The target is a histidine phosphatase superfamily (branch 1) protein from Pedobacter africanus, possibly just one domain of it.

Target sequence: MKKLVILLSLTFIFTQLAVAQKTEIWIVRHAEKDNSDPKNTNPDLSAEGQKRAQKLLDYMADIKLDKAFSTPYKRTRQTLTPLVKAKGIELVDYNDVAQLAKQIRKDYSGKKVIIAGHSNTILEIVEAFGIARPVAAIAEKEFNNIFHIILEADLMGLDMNTYGD

Starting minibinder sequence: MKIKDLSPKERTKIMEEALEPFKEMRKLLKENGATKEDFKEFKEFVEEYGKNVNLEEYGYLEYGVREDE

All structures and binding effects here are computed, and only experiments could confirm them.

Q: In the first round, do the binder mutations L61F, Y63F and R66E damage binding?

A: They don't; predicted binding is stable, and the starting design stays. The binder's Phe61 and Phe63 rest against target Asp159 and Gly157, as their predecessors did. Binder Arg66 sat beside another positive residue, target Arg105, whereas Glu66 forms a salt bridge with it. That looks favorable, yet the set brings no net gain.

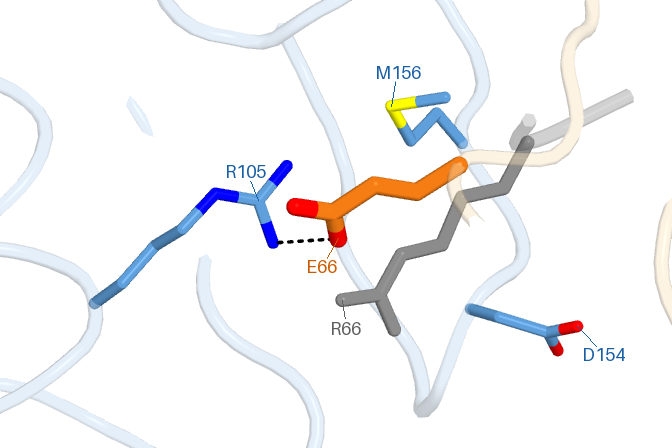
R66E near target Arg105, Asp154 and Met156, with the old side chain gray, the new one orange and target residues blue. Throughout, dashed lines are the polar contacts of just the one model drawn; a bond that most other predictions lack is treated as absent in the text.

Q: If Y60N, E62V and R66E were adopted, would they be worth keeping?

A: No, predicted binding declines sharply, and the model cannot place the binder reliably. In the starting design, binder Tyr60 lies against target Pro134, Leu158 and Met160, and positions 60, 62 and 66 all make backbone hydrogen bonds to the target. Losing the ring may weaken this stretch, but no single mutation can be blamed.

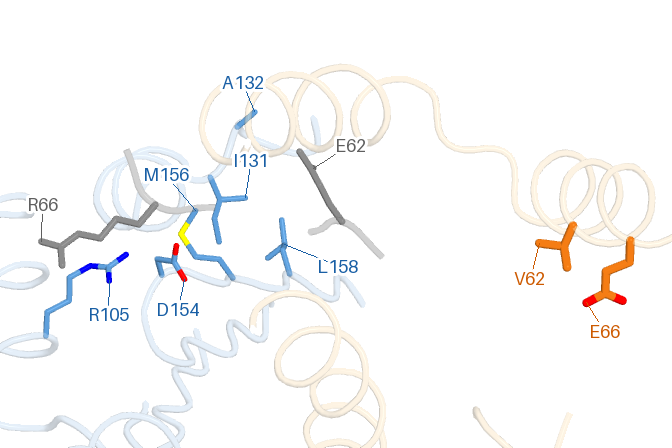
R66E and E62V overlaid on the earlier pose, near target Arg105, Ile131 and Leu158.

Q: How would you describe the impact of L28E and L61F?

A: Positive, by prediction, making this the best design so far. Binder position 28, in the first helix, has no lasting contact as either residue, and Phe61 keeps the contact with target Asp159. Binder Met15 now also reaches target His148, but that happened in round 1 too, so the contacts leave the gain unexplained.

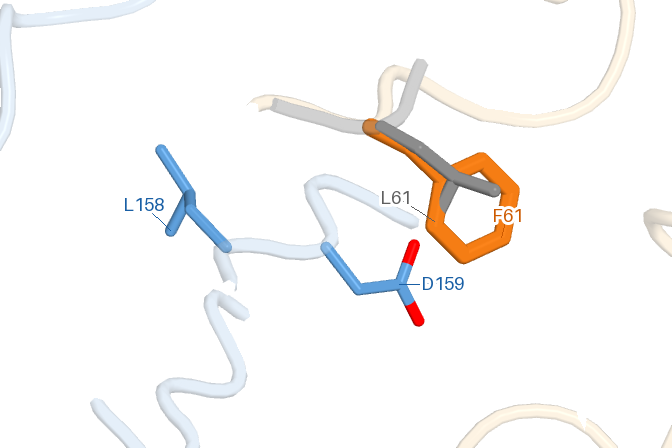
L61F beside target Leu158 and Asp159.

Q: With those two carried forward, do P21V, E62V and R66E hurt binding?

A: They don't; predicted binding improves, and all three join the best design so far. On the binder's strand, Val62 keeps the backbone bond and contact with target Leu158 and adds Ile131, Ala132 and Pro134, a nonpolar patch that plausibly suits valine better than glutamate. Binder Glu66 pairs with target Arg105, and Val21 newly touches target Phe12. The credit belongs to the set.

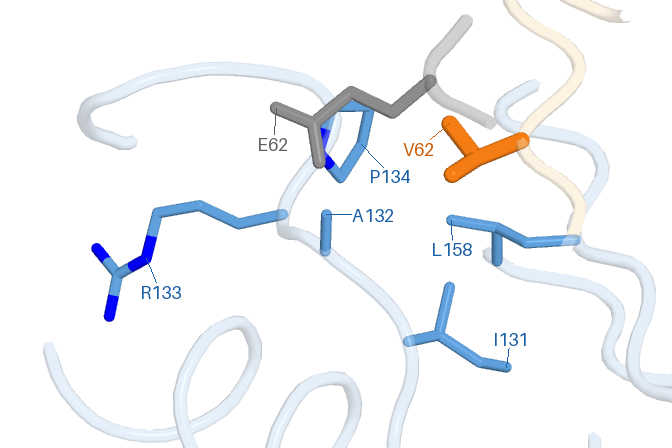
E62V among target Ile131, Ala132, Pro134 and Leu158.

Q: Would F42L, V62W and V65L be worth adopting?

A: No, predicted binding falls steeply, with no dependable placement of the binder. Binder Val65 and, faintly, Phe42 had touched target Leu155, while Val62 filled the patch by target Leu158. Tryptophan may be too bulky there, and replacing both valines removes β-branched residues, which favor strands.

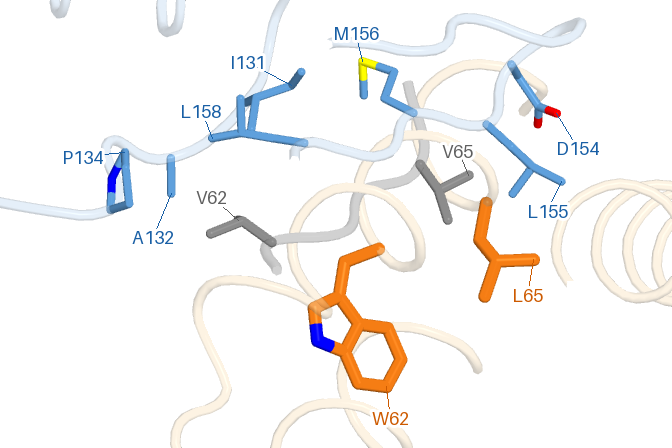
V62W and V65L overlaid on the earlier pose, near target Pro134, Leu155 and Leu158.

Q: What impact do E16L, Y60F and V62W have?

A: Negative, most likely; predicted binding is weaker. Binder Leu16 still touches target Ile150 but cannot make the salt bridge Glu16 had with target Lys22. Binder Phe60 keeps the backbone bond to target Met160. Trp62, despite its size, loses target Ile131 and Ala132, suggesting a poorer fit than valine.

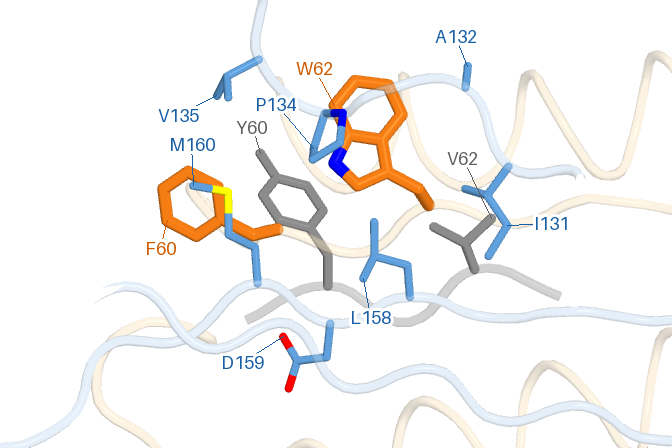
V62W and Y60F near target Ile131, Pro134, Leu158 and Met160.

Q: Is binding damaged by M15Y, R26Q and Y60W?

A: It is; predicted binding suffers badly. Binder Tyr15 adds hydrogen bonds to the target backbone around His148 and Leu158, and Trp60 reaches target Pro134 and Val135. However, binder Gln26 trades a salt bridge with target Asp154 for a hydrogen bond, and binder Glu16 loses its bridge to target Lys22. A rigid ring may fit position 15 less well than flexible methionine.

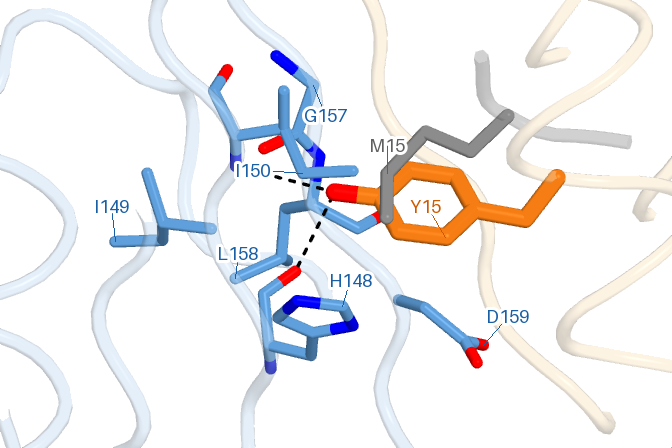
M15Y among target His148, Ile150, Gly157 and Leu158.

Q: If P8I, L19Y and F42I were made, should they stay?

A: No, predicted binding drops a long way, and the binder shifts. Binder Ile8 retains the contact with target Tyr59, but Ile42 no longer reaches target Leu155. Binder Leu19 sat against target Ile150 and Met156, whereas Tyr19 leaves Met156 and hydrogen-bonds to Glu152. The larger ring may displace the helix, whose Arg11 and Met15 both lose contacts.

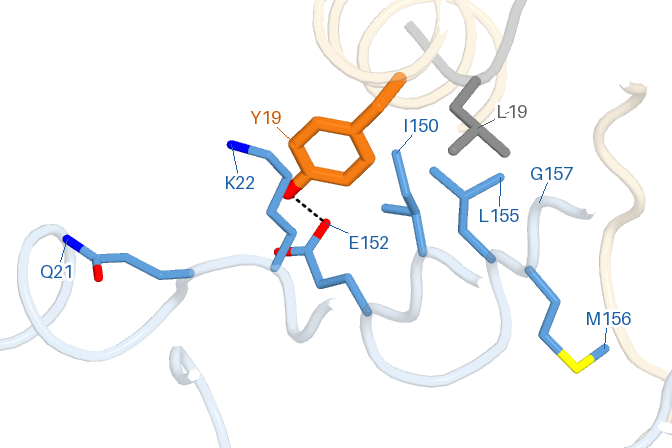
L19Y near target Lys22, Ile150, Glu152 and Met156.

Q: How would you rate the effect of D38E and G59A?

A: Strongly negative in the model, with the binder docking differently. Neither binder position holds on to the target before or after, so direct contacts offer no explanation. Gly59 lies in the loop leading to the strand and may allow a backbone shape that alanine disfavors.

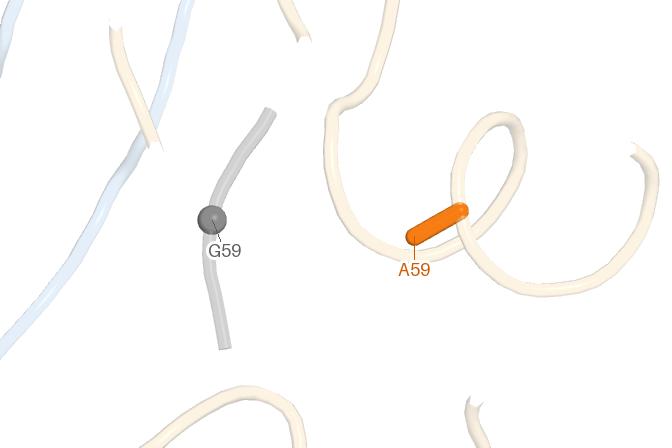
G59A with the old binder overlaid on the new pose and no target residue close enough to draw.

Q: Do V62I and E66R harm binding?

A: They don't; predicted binding holds steady, and the best design so far stands. Binder Ile62 covers the same patch as valine, apart from target Ala132. Binder Arg66 gives up the salt bridge with target Arg105 but keeps its backbone bond to Asp154, hinting that charge here is secondary.

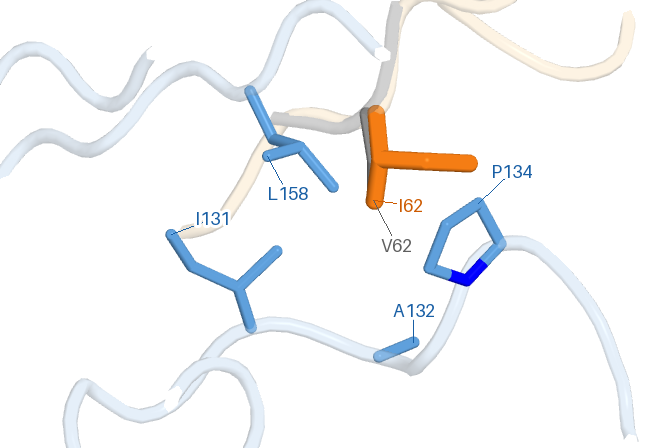
V62I among target Ile131, Ala132, Pro134 and Leu158.

Q: Would K23L, F61Y and E66D earn a place?

A: Not especially; predicted binding barely changes, so they are left out. Binder Leu23 exchanges a salt bridge with target Glu152 for close contact with Glu152 and Leu155, perhaps an even trade. Binder Tyr61 still meets target Asp159, and Asp66 still pairs with target Arg105.

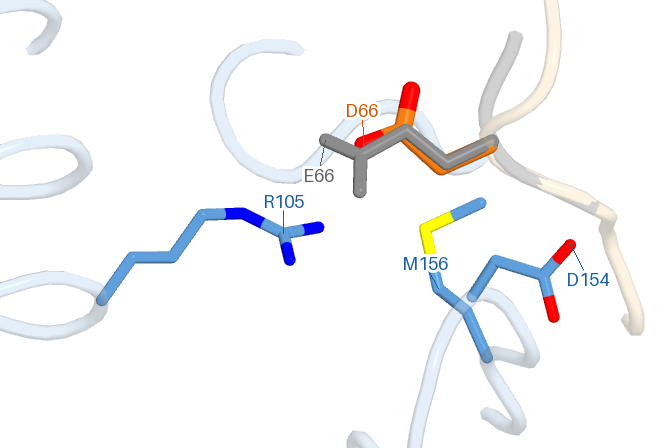
E66D beside target Arg105, Asp154 and Met156.

Q: What is the likely impact of E28D and L29V?

A: Negative; computed binding declines. Neither binder position makes a persistent target contact in either version. Aspartate and valine favor helices less than the residues they replace, so the first helix may be less stable. Farther along it, binder Glu16 loses touch with target Ile150.

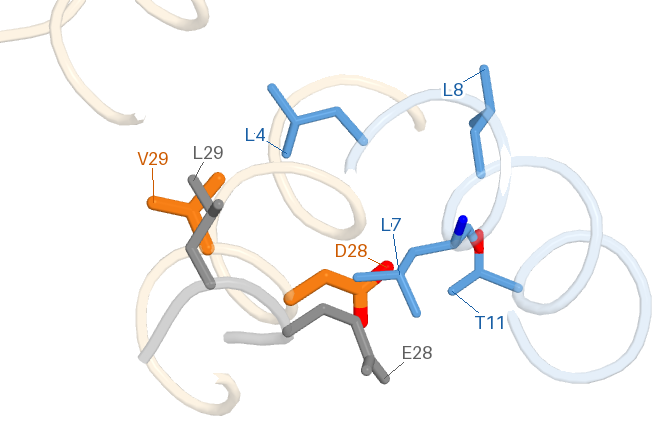
E28D and L29V with target Leu4, Leu7, Leu8 and Thr11.

Q: Does binding suffer with R11H, V21N and V62F?

A: It does, severely in the prediction, and the binder moves. Binder His11 hydrogen-bonds to target Asn161 but lacks arginine's salt bridge to Asp159 and bond to the Met160 backbone. Binder Asn21 loses target Phe12. Binder Phe62 loses the nonpolar patch and the backbone bond to target Leu158, touching Gly157 instead, which again suggests that rings fit poorly here.

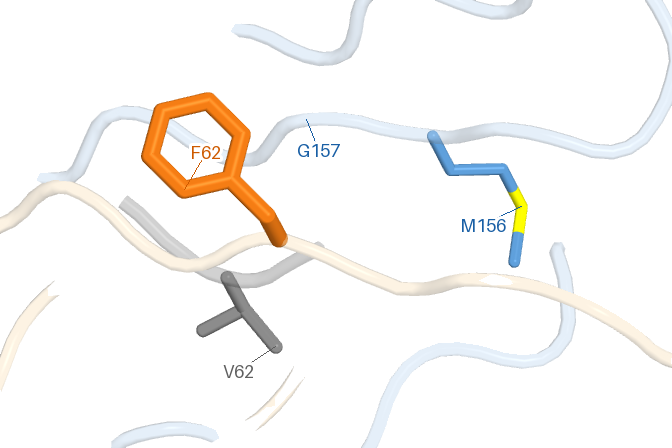
V62F near target Met156 and Gly157, with the old binder overlaid on the new pose.

Q: Are E28L, Y60D and V62I worth keeping?

A: No, predicted binding is much poorer, and no trustworthy arrangement emerges. Binder Ile62 was tolerated in round 10, which casts suspicion on the other two. Binder Asp60 brings negative charge to a position bonded to the backbone of target Met160, next to acidic Asp159. E28L undoes part of the round 3 change, at a site without direct contact.

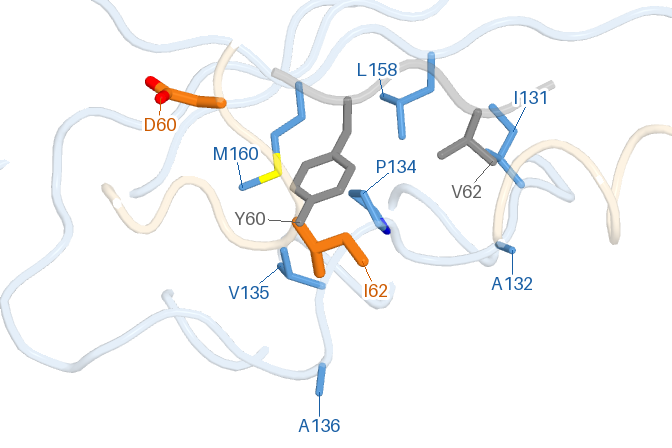
V62I and Y60D overlaid on the earlier pose, near target Pro134, Leu158 and Met160.

Q: How would you describe the effect of R11M, E20M and F45M?

A: Heavily negative, by prediction. Binder Met11 only grazes target Asp159, forfeiting arginine's salt bridge and its links to Met160 and Asn161. That is the most visible loss, though Met45, which like Phe45 stays off the target, could disturb the binder's fold. Removing binder Glu20's negative charge near target Glu152 does not rescue the set.

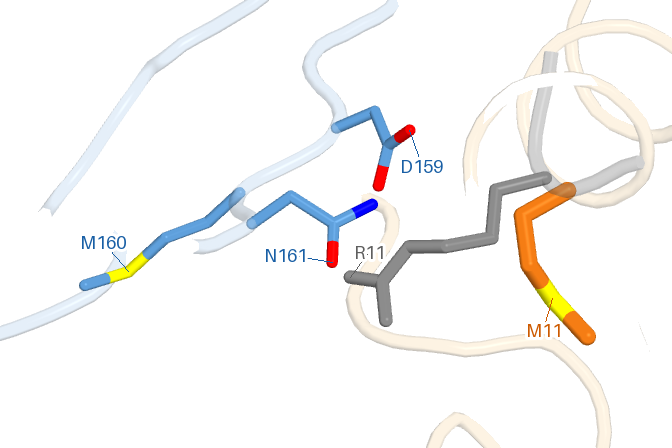
R11M beside target Asp159, Met160 and Asn161.

Q: Do M25L and E66D weaken binding?

A: They don't; predicted binding is stable, and nothing is carried forward. Binder position 25 stays clear of the target. This time binder Asp66 misses target Arg105 and Met156 but keeps the backbone bond to Asp154, another sign that the salt bridge is dispensable.

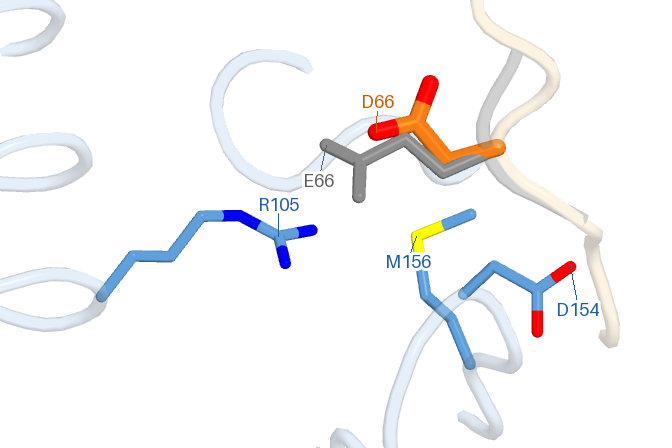
E66D near target Arg105, Asp154 and Met156.

Q: If V21L, V62T and E66D were adopted, would they pay off?

A: Not really; predicted binding hardly moves, and the best design so far remains. Binder Leu21 loses target Phe12, while Asp66 pairs with target Arg105. Binder Thr62, shaped much like valine, keeps target Ile131 and Leu158 but not Ala132 or Pro134. A compact, branched shape may matter more than covering the whole patch.

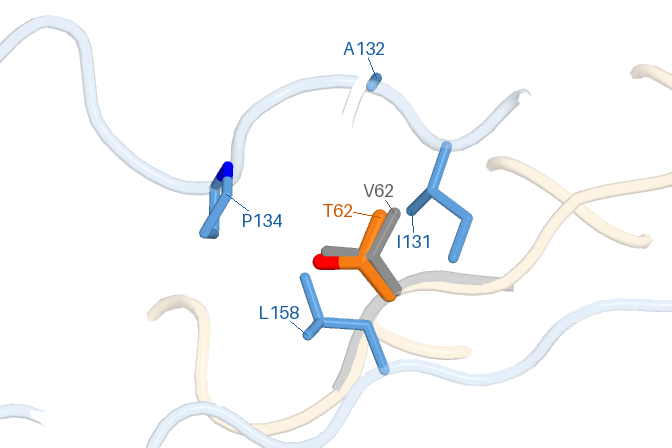
V62T among target Ile131, Ala132, Pro134 and Leu158.

Q: What impact do T35S, Y60N and Y63F have?

A: Positive in the model, and all three are kept. Binder Asn60 retains the backbone pairing with target Met160 and adds a side-chain hydrogen bond to that backbone, a plausible source of the gain. Binder Arg11 gains a hydrogen bond to target Asn161, Phe63 rests on target Gly157 as tyrosine did, and loop residue Ser35 stays off the target. Y60N, E62V and R66E fared very poorly in round 2 yet are all present here, so their effect appears to depend on the surrounding sequence.

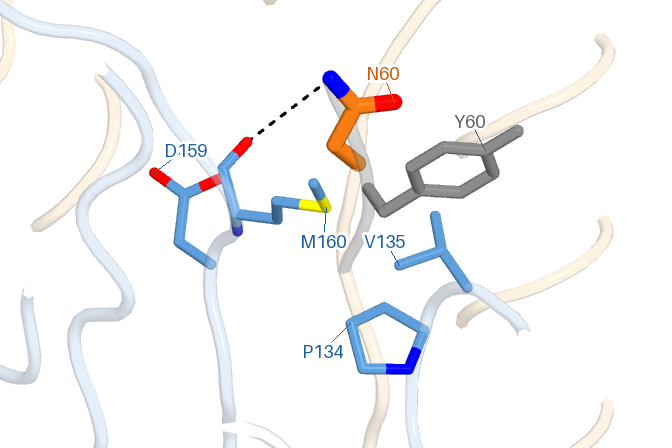
Y60N near target Pro134, Val135, Asp159 and Met160.

The round 18 design is the best overall, with a confidently modelled interface and far better predicted binding than the start. It carries P21V, L28E, T35S, Y60N, L61F, E62V, Y63F and R66E.

Final sequence: MKIKDLSPKERTKIMEEALEVFKEMRKELKENGASKEDFKEFKEFVEEYGKNVNLEEYGNFVFGVEEDE

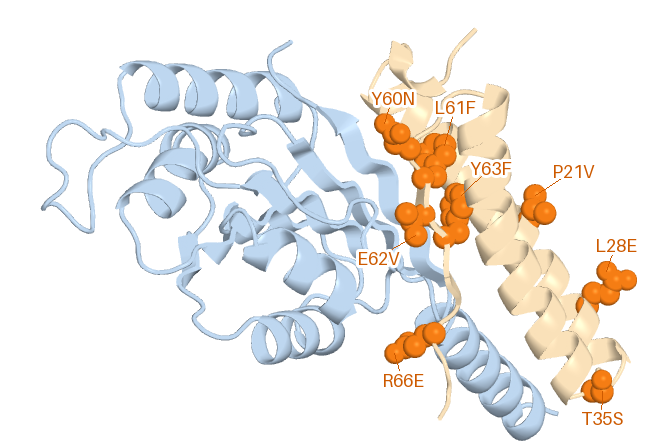
The final complex, with the target pale blue, the binder pale orange and side chains that differ from the start as orange spheres.

For this target, the predictions favor a binder strand and its flanking residues running along target Asp154 to Met160, with backbone hydrogen bonds from binder positions 60, 62, 64 and 66. Position 62 does best with a compact β-branched residue: valine, with isoleucine and threonine tolerated. The best design has asparagine at 60 and phenylalanine at 61 and 63, while 66 accepts glutamate, aspartate or arginine.

On the binder's first helix, the predictions favor Arg11 against target Asp159, and nonpolar, nonaromatic Met15 and Leu19 around target Ile150. They also favor retaining the salt bridges from binder Glu16 to target Lys22 and binder Arg26 to target Asp154, along with binder Phe22 and Phe42 against target Leu155.

Because mutations came in groups, the cautions are inferences. The predictions argue against rings at binder positions 15, 19 and 62, aspartate at 60, and the loss of Arg11. Away from the interface, they favor leaving Gly59 alone and avoiding poor helix formers at 28 and 29.